The starting design is a helical minibinder of 83 residues, set against a polysaccharide lyase from Streptomyces.

Target sequence: MQRSDVRLLTPTTLVAALVLMTASPAHAAVEWDGDADNGGTAVFASVVCDDPSYVHQPDWNDGRGKIFGFTKAVGSERCEGLGIAGRNLTDGRTYWFGWESMTKTGNAQTVFQWKSWGTDAEQDQNYPVLMKVEDSRLKIWYVAPGEEWVSAGSVPWTPGTWNKIELGINAQASTGGSFALYVNGQLVADKHDVRTWDLKGNVPRWGTYGSTISAVESVHWVNGLKMGTARDDVDQ

Starting binder sequence: QEEIDQEEFFAKLTEEEFEIFMNIKNKLEQMGFELNDKMMQVIYRAFGEFVEKHGKKGKISEEAVEALLAILVILLRKVEEEE

Co-folded model of the target and the binder:
Amino acid sequence: MQRSDVRLLTPTTLVAALVLMTASPAHAAVEWDGDADNGGTAVFASVVCDDPSYVHQPDWNDGRGKIFGFTKAVGSERCEGLGIAGRNLTDGRTYWFGWESMTKTGNAQTVFQWKSWGTDAEQDQNYPVLMKVEDSRLKIWYVAPGEEWVSAGSVPWTPGTWNKIELGINAQASTGGSFALYVNGQLVADKHDVRTWDLKGNVPRWGTYGSTISAVESVHWVNGLKMGTARDDVDQ
Amino acid sequence: QEEIDQEEFFAKLTEEEFEIFMNIKNKLEQMGFELNDKMMQVIYRAFGEFVEKHGKKGKISEEAVEALLAILVILLRKVEEEE
Repeated sequence: MQRSDVRLLTPTTLVAALVLMTASPAHAAVEWDGDADNGGTAVFASVVCDDPSYVHQPDWNDGRGKIFGFTKAVGSERCEGLGIAGRNLTDGRTYWFGWESMTKTGNAQTVFQWKSWGTDAEQDQNYPVLMKVEDSRLKIWYVAPGEEWVSAGSVPWTPGTWNKIELGINAQASTGGSFALYVNGQLVADKHDVRTWDLKGNVPRWGTYGSTISAVESVHWVNGLKMGTARDDVDQ
Repeated sequence: QEEIDQEEFFAKLTEEEFEIFMNIKNKLEQMGFELNDKMMQVIYRAFGEFVEKHGKKGKISEEAVEALLAILVILLRKVEEEE
């Protein structure tokens, strides 16, 4: 058995140098703090609530401070907060959104949309990423151009219980986009090879949406809204 | 007594009543109660009676809410003793 002591010293030196040269991650930053305590509905670019639906900011004495309550009245279609105040999003990157979510009841309702910014005439894809409560589940859908609905995942949903939501959307005008959903730390969806950015761009929408023929009220509470560069930035 | 379904119970509450319910529940948890299904049934029944008694013609008084909380503490302590 012959040993070569010279060879053992060179690799160790190179490894140490390589470790020191790794690129730092983009600084993890909360790019938007959309918590209700940070200015009420002024944190959104807009609020869309069909009369007599409304948004309010209760405090339930649980350490969350003010939360958003989106109430869709019987016979109304929606009550939603949309967009990031003072900011238009751009494609070519991943956006991470985080919030806590509770619904009063389990009746069918859309609780989140990644919605095209364009009018009906300007859009090719209305809402590429959509989250619905129905059938005792939170469901997440990919909605392709041409309104083809593709299930991307679901998780059991209990009304009256807070759930931690973390949603990453890689915004791409090509089919090279993706999105991932975590609920209470569990990976629920990890969808790839999808189009996530429409002609006029997209905007997040939180709240509750249902048909005007709905016979029931829906109420969706949202706390701790954040947008950032990485999942850890929006941790709940 | 029939078991109360949580979703049906919540659907009957106004937003003000639901907020009061959540405040009471949070205060009970802060006092150290580990609210199990049996305790939740006690809470649903007592809160349901409270809502019927204090019908909505204005804001429910803080004094009424404090009185309900005191009753619930007594009832839940009894449930703990039976377990």

The binder meets the target through its first two helices and the loop between them. Helix 1 lies along the target's loops at Thr105, Gly106, Pro159 and Gly160. Helix 2 runs from the target's strand residues Tyr54, His56 and Trp221 out along the loop carrying Trp60, Asn61 and Asp62. Every structure here, and every gain or loss in binding, is a computed prediction that no measurement has checked.

## Round 1: Phe10Leu and Leu13Met

The binder's Phe10 rests against the target's Gly160, and the backbone of Leu13 hydrogen-bonds to the target's Lys104. Editing both is predicted to weaken binding greatly. No reliable bound arrangement emerges. Leucine may cover the glycine less well than a flat ring, but either edit could be responsible.

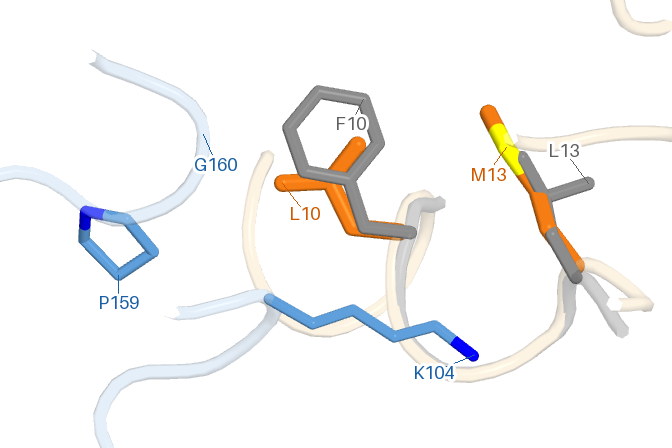
Phe10Leu and Leu13Met near the target's Lys104, Pro159 and Gly160, with old side chains gray, new ones orange and target residues blue. Only one of the repeated predictions is pictured each time, with dashes for its possible hydrogen bonds; the discussion ignores those that don't recur across predictions.

## Round 2: Asn23Trp and Gln30Phe

On helix 2, Asn23 touches the target's Trp60, and Gln30 hydrogen-bonds to the backbone of the target's Asn61. With both made aromatic, the design is far less likely to bind, by the model, and its placement is uncertain. Phenylalanine cannot make that hydrogen bond and tryptophan may be too bulky, though the effects cannot be separated.

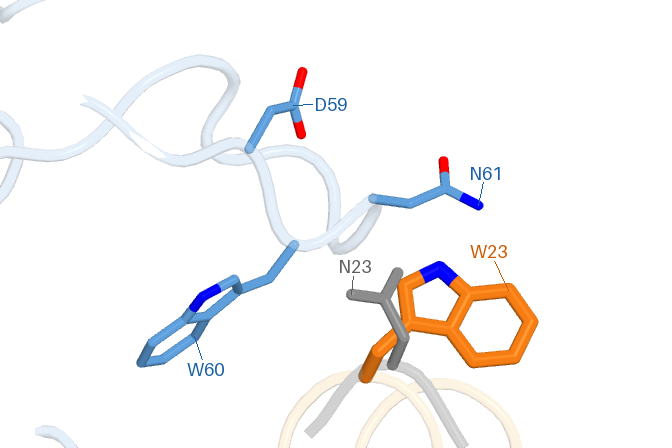
Asn23Trp beside the target's Asp59, Trp60 and Asn61.

## Round 3: Phe18Val

The binder's Phe18 sits against the target's Trp60, Lys104 and Trp221. Valine here is predicted to weaken binding. It still reaches both tryptophans but loses Lys104, and neighboring contacts shift. The smaller side chain probably fills the site less completely.

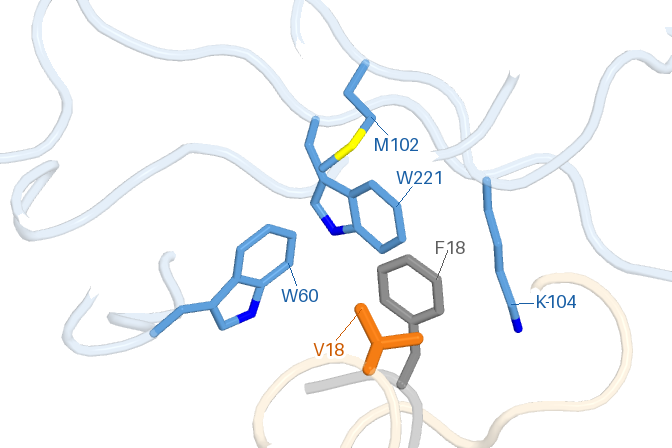
Phe18Val among the target's Trp60, Met102, Lys104 and Trp221.

## Round 4: Phe18Tyr

This edit adds a hydroxyl to the same binder ring, between the target's Trp60, Lys104 and Trp221. The predicted weakening is large, and the model cannot settle on a complex. The hydroxyl may lack room or a hydrogen-bond partner in these greasy surroundings.

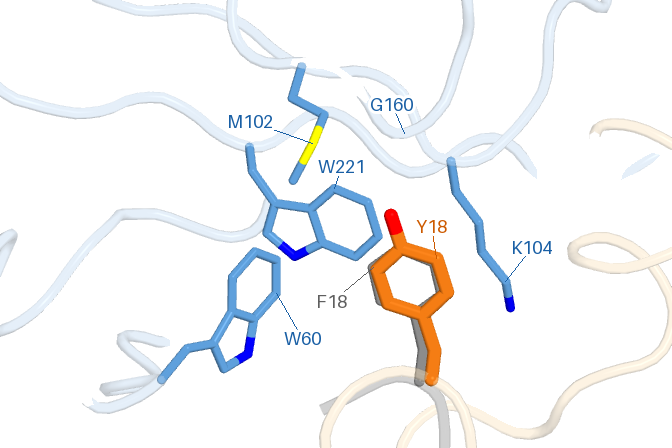
Phe18Tyr with the target's Trp60, Met102, Lys104, Gly160 and Trp221.

## Round 5: Ala11Asp

Ala11, on helix 1, only grazes the target's Thr105. Aspartate makes the design much less likely to bind, by the model. There is no trustworthy pose to explain this, but a charge close to the target could be costly to strip of water, and aspartate is a poorer helix former than alanine.

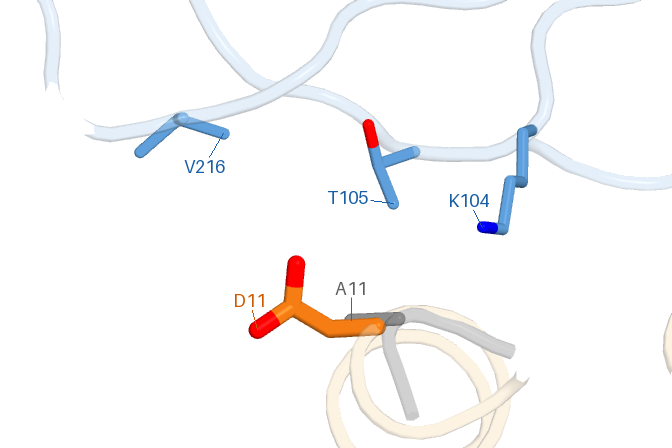
Ala11Asp near the target's Lys104, Thr105 and Val216.

## Round 6: Asn23Tyr

The binder's Asn23, which contacts the target's Trp60, now changes alone. Tyrosine is predicted to weaken binding, and the docking becomes uncertain. As round 2 hinted, a large rigid ring may fit poorly beside this tryptophan.

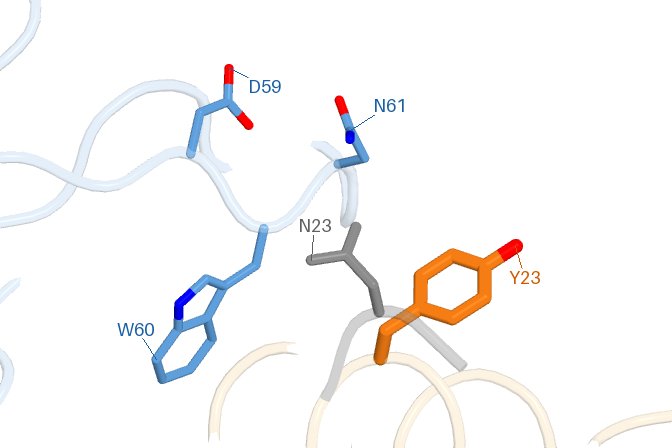
Asn23Tyr beside the target's Asp59, Trp60 and Asn61.

## Round 7: Gln30Lys and Gly55Ser

The binder's Gln30 bonds to the backbone of the target's Asn61, while Gly55 lies in a binder loop with no lasting target contact. Predicted binding is essentially unchanged. Lys30 keeps the hydrogen bond and Ser55 stays clear, so another long donor seems acceptable at position 30. The starting design remains the running best.

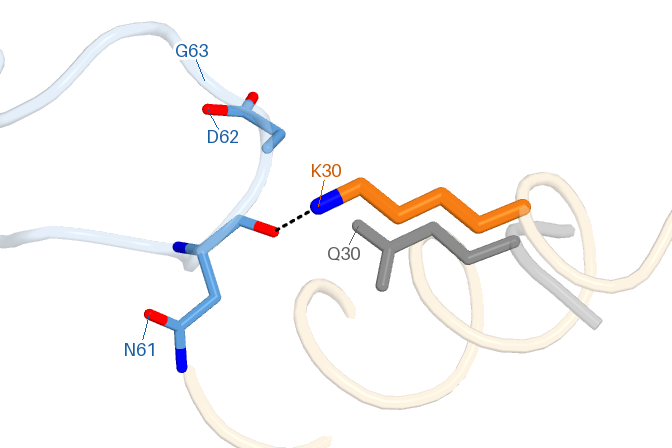
Gln30Lys by the target's Asn61, Asp62 and Gly63.

## Round 8: Asn26Ala

Asn26, on helix 2, hydrogen-bonds to the backbone of the target's Trp60 and leans on its Asp62. Alanine is predicted to strengthen binding, and this design becomes the running best. Ala26 keeps only the Asp62 contact, and the binder's Glu15 loses a hydrogen bond to the target's Thr71. The contacts do not explain the gain; alanine's preference for helices may outweigh the lost bonds.

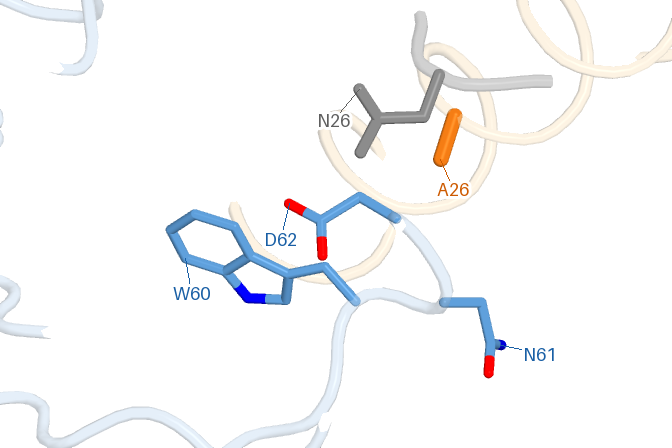
Asn26Ala against the target's Trp60, Asn61 and Asp62.

## Round 9: Asn23Met

In the running best, Asn23 only brushes the target's Trp60 and Asn61. With methionine the design is more likely to bind, by the model, and the edit is carried forward. Met23 lies against Trp60, and among other shifts the binder's Phe18 reaches the target's Met102. A flexible, nonpolar chain can probably mold itself to the tryptophan in a way that a ring cannot.

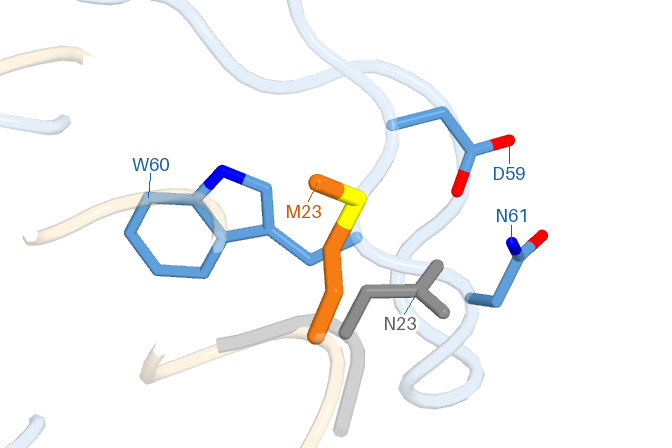
Asn23Met beside the target's Asp59, Trp60 and Asn61.

## Round 10: Met23Lys

The binder's new Met23 rests on the target's Trp60. Lysine leaves predicted binding about level, so methionine stays. Lys23 makes the same contact, suggesting that a long, flexible chain matters more here than the group at its tip.

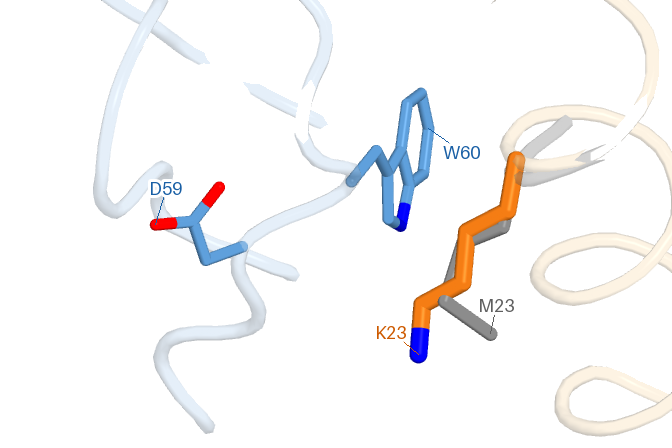
Met23Lys next to the target's Asp59 and Trp60.

## Round 11: Glu15Val and Ile71Glu

The binder's Glu15 hydrogen-bonds to the target's Tyr54 and Thr71 and touches its Val219. The binder's Ile71, on helix 4, has no persistent target contact. Together the edits are predicted to strengthen binding greatly, and both enter the running best.

Val15 retains only the Val219 contact, the binder's Glu19 settles against the target's His56, and Glu71 stays off the interface. A small hydrophobic group may suit this strand surface better than a charge that must shed water. Neither edit is tried alone, however, so the credit belongs to the pair.

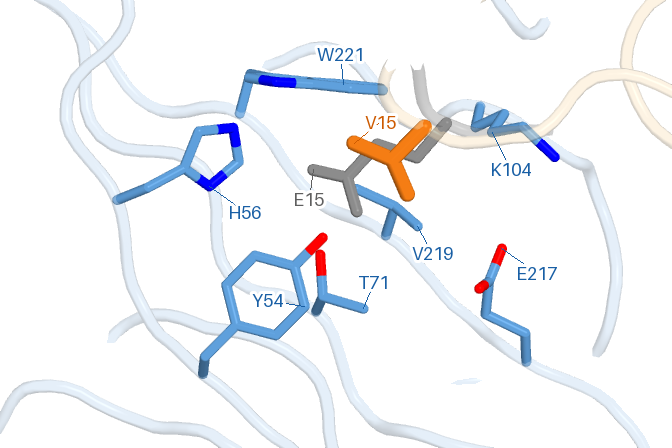
Glu15Val among the target's Tyr54, His56, Thr71, Val219 and Trp221.

## Round 12: Val15Leu and Phe18Leu

The binder's Val15 touches the target's Val219, and Phe18 now meets the target's Met102, Lys104 and Trp221. With leucine at both positions, predicted binding weakens sharply. Leu15 spreads onto the target's His56 and Trp221, Leu18 loses Met102, and the binder's Glu19 no longer lies against His56 or Trp221. Crowding at position 15, underfilling at position 18, or both could be the cause.

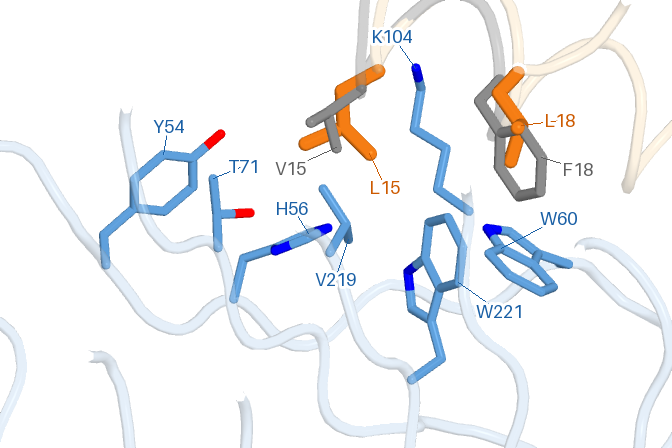
Val15Leu and Phe18Leu near the target's His56, Trp60, Lys104, Val219 and Trp221.

## Round 13: Phe18Ile

The binder's Phe18, against the target's Met102, Lys104 and Trp221, changes alone. Isoleucine makes the design less likely to bind, by the model. Ile18 misses Met102, and the binder's Phe10 loses its contacts with the target's Lys104 and Pro159. Given the valine and tyrosine results, the site appears to want a full ring without a polar tip.

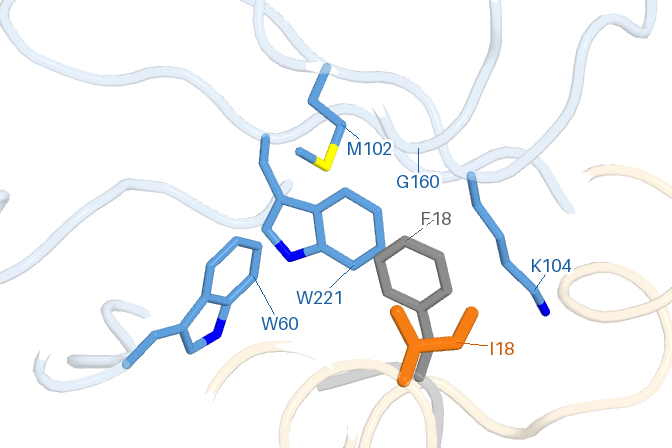
Phe18Ile with the target's Trp60, Met102, Lys104, Gly160 and Trp221.

## Round 14: Thr14Ser and Phe50Val

Thr14, in the binder's first loop, skims the target's Lys104, and Phe50 on helix 3 makes no regular target contact. The prediction hardly moves, and neither edit is kept. The new residues are just as peripheral, which probably explains the result, although the binder's Phe10 slips off the target's Pro159.

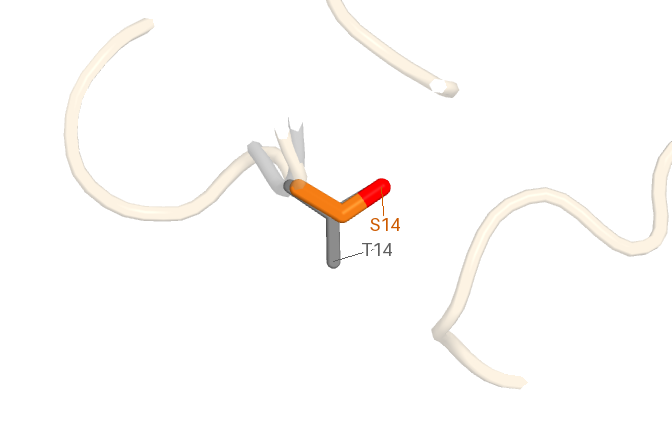
Thr14Ser, with no target residue close enough to be drawn.

## Round 15: Met22Ala

Met22, on helix 2, spans the target's Trp60, Met102 and Gly160. Trimming it to alanine leaves the design about as likely to bind, by the model, and methionine stays. Ala22 touches only Trp60. The lost contacts apparently contribute little, a reminder that touching the target need not mean holding it.

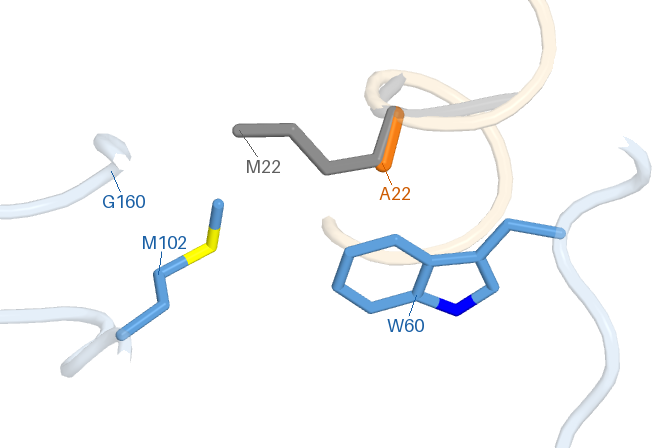
Met22Ala near the target's Trp60, Met102 and Gly160.

## Round 16: Thr14Ser and Met23Lys

The binder's Thr14 lies at the fringe of the target's Lys104, and Met23 covers part of the target's Trp60. The combined edits make no clear difference to predicted binding and are not kept. Ser14 remains marginal and Lys23 preserves the Trp60 contact, consistent with rounds 10 and 14.

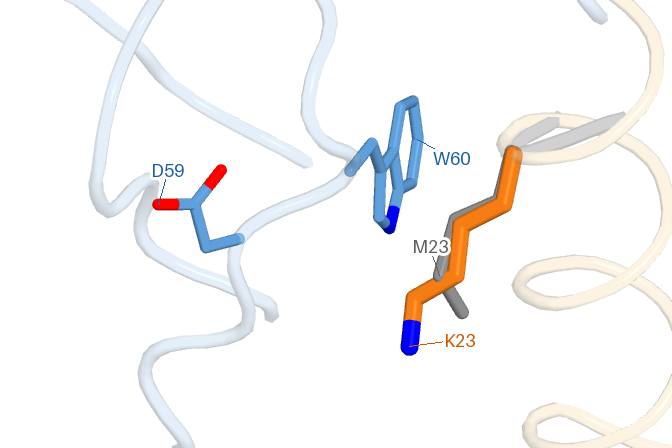
Met23Lys beside the target's Asp59 and Trp60.

## The overall best design

The best design comes from round 11 and carries Glu15Val, Asn23Met, Asn26Ala and Ile71Glu. It is predicted to bind far more strongly than the starting design, with a confidently modelled interface.

Final binder sequence: QEEIDQEEFFAKLTVEEFEIFMMIKAKLEQMGFELNDKMMQVIYRAFGEFVEKHGKKGKISEEAVEALLAELVILLRKVEEEE

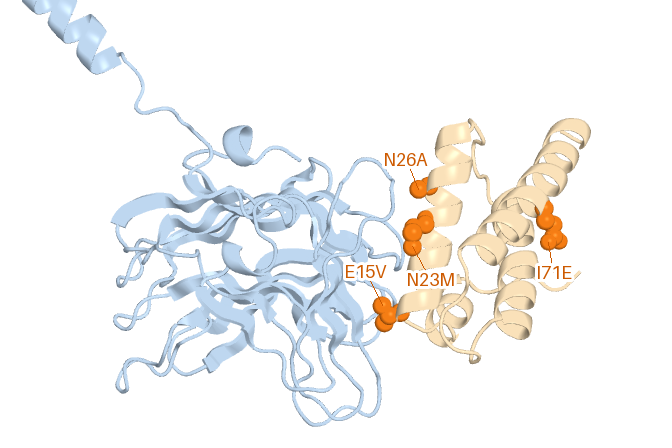
The whole final complex, with the target pale blue, the binder pale orange and the side chains that differ from the start as orange spheres.

## What this target wants

The predictions favor an interface built on helix 2, with the binder's Phe18 against the target's Met102, Lys104 and Trp221. Position 23 favors a long, flexible chain, methionine or lysine, on the target's Trp60, and position 26 favors alanine over asparagine beside the target's Asp62. Valine at position 15, against the target's Val219, is favored with the caveat that it arrives alongside Glu71.

Around this center, the binder's Glu19, never edited, hydrogen-bonds to the target's His56 and Trp221, and glutamine or lysine at position 30 bonds to the target's Asn61 backbone. The binder's Phe10 and Leu13, both with backbone bonds to the target's Lys104, are best left as they are. Positions 14 and 22 tolerate smaller side chains.

The predictions argue against aliphatic residues or tyrosine at position 18, large rings at position 23, aspartate at position 11, and leucine at positions 15 and 18 together.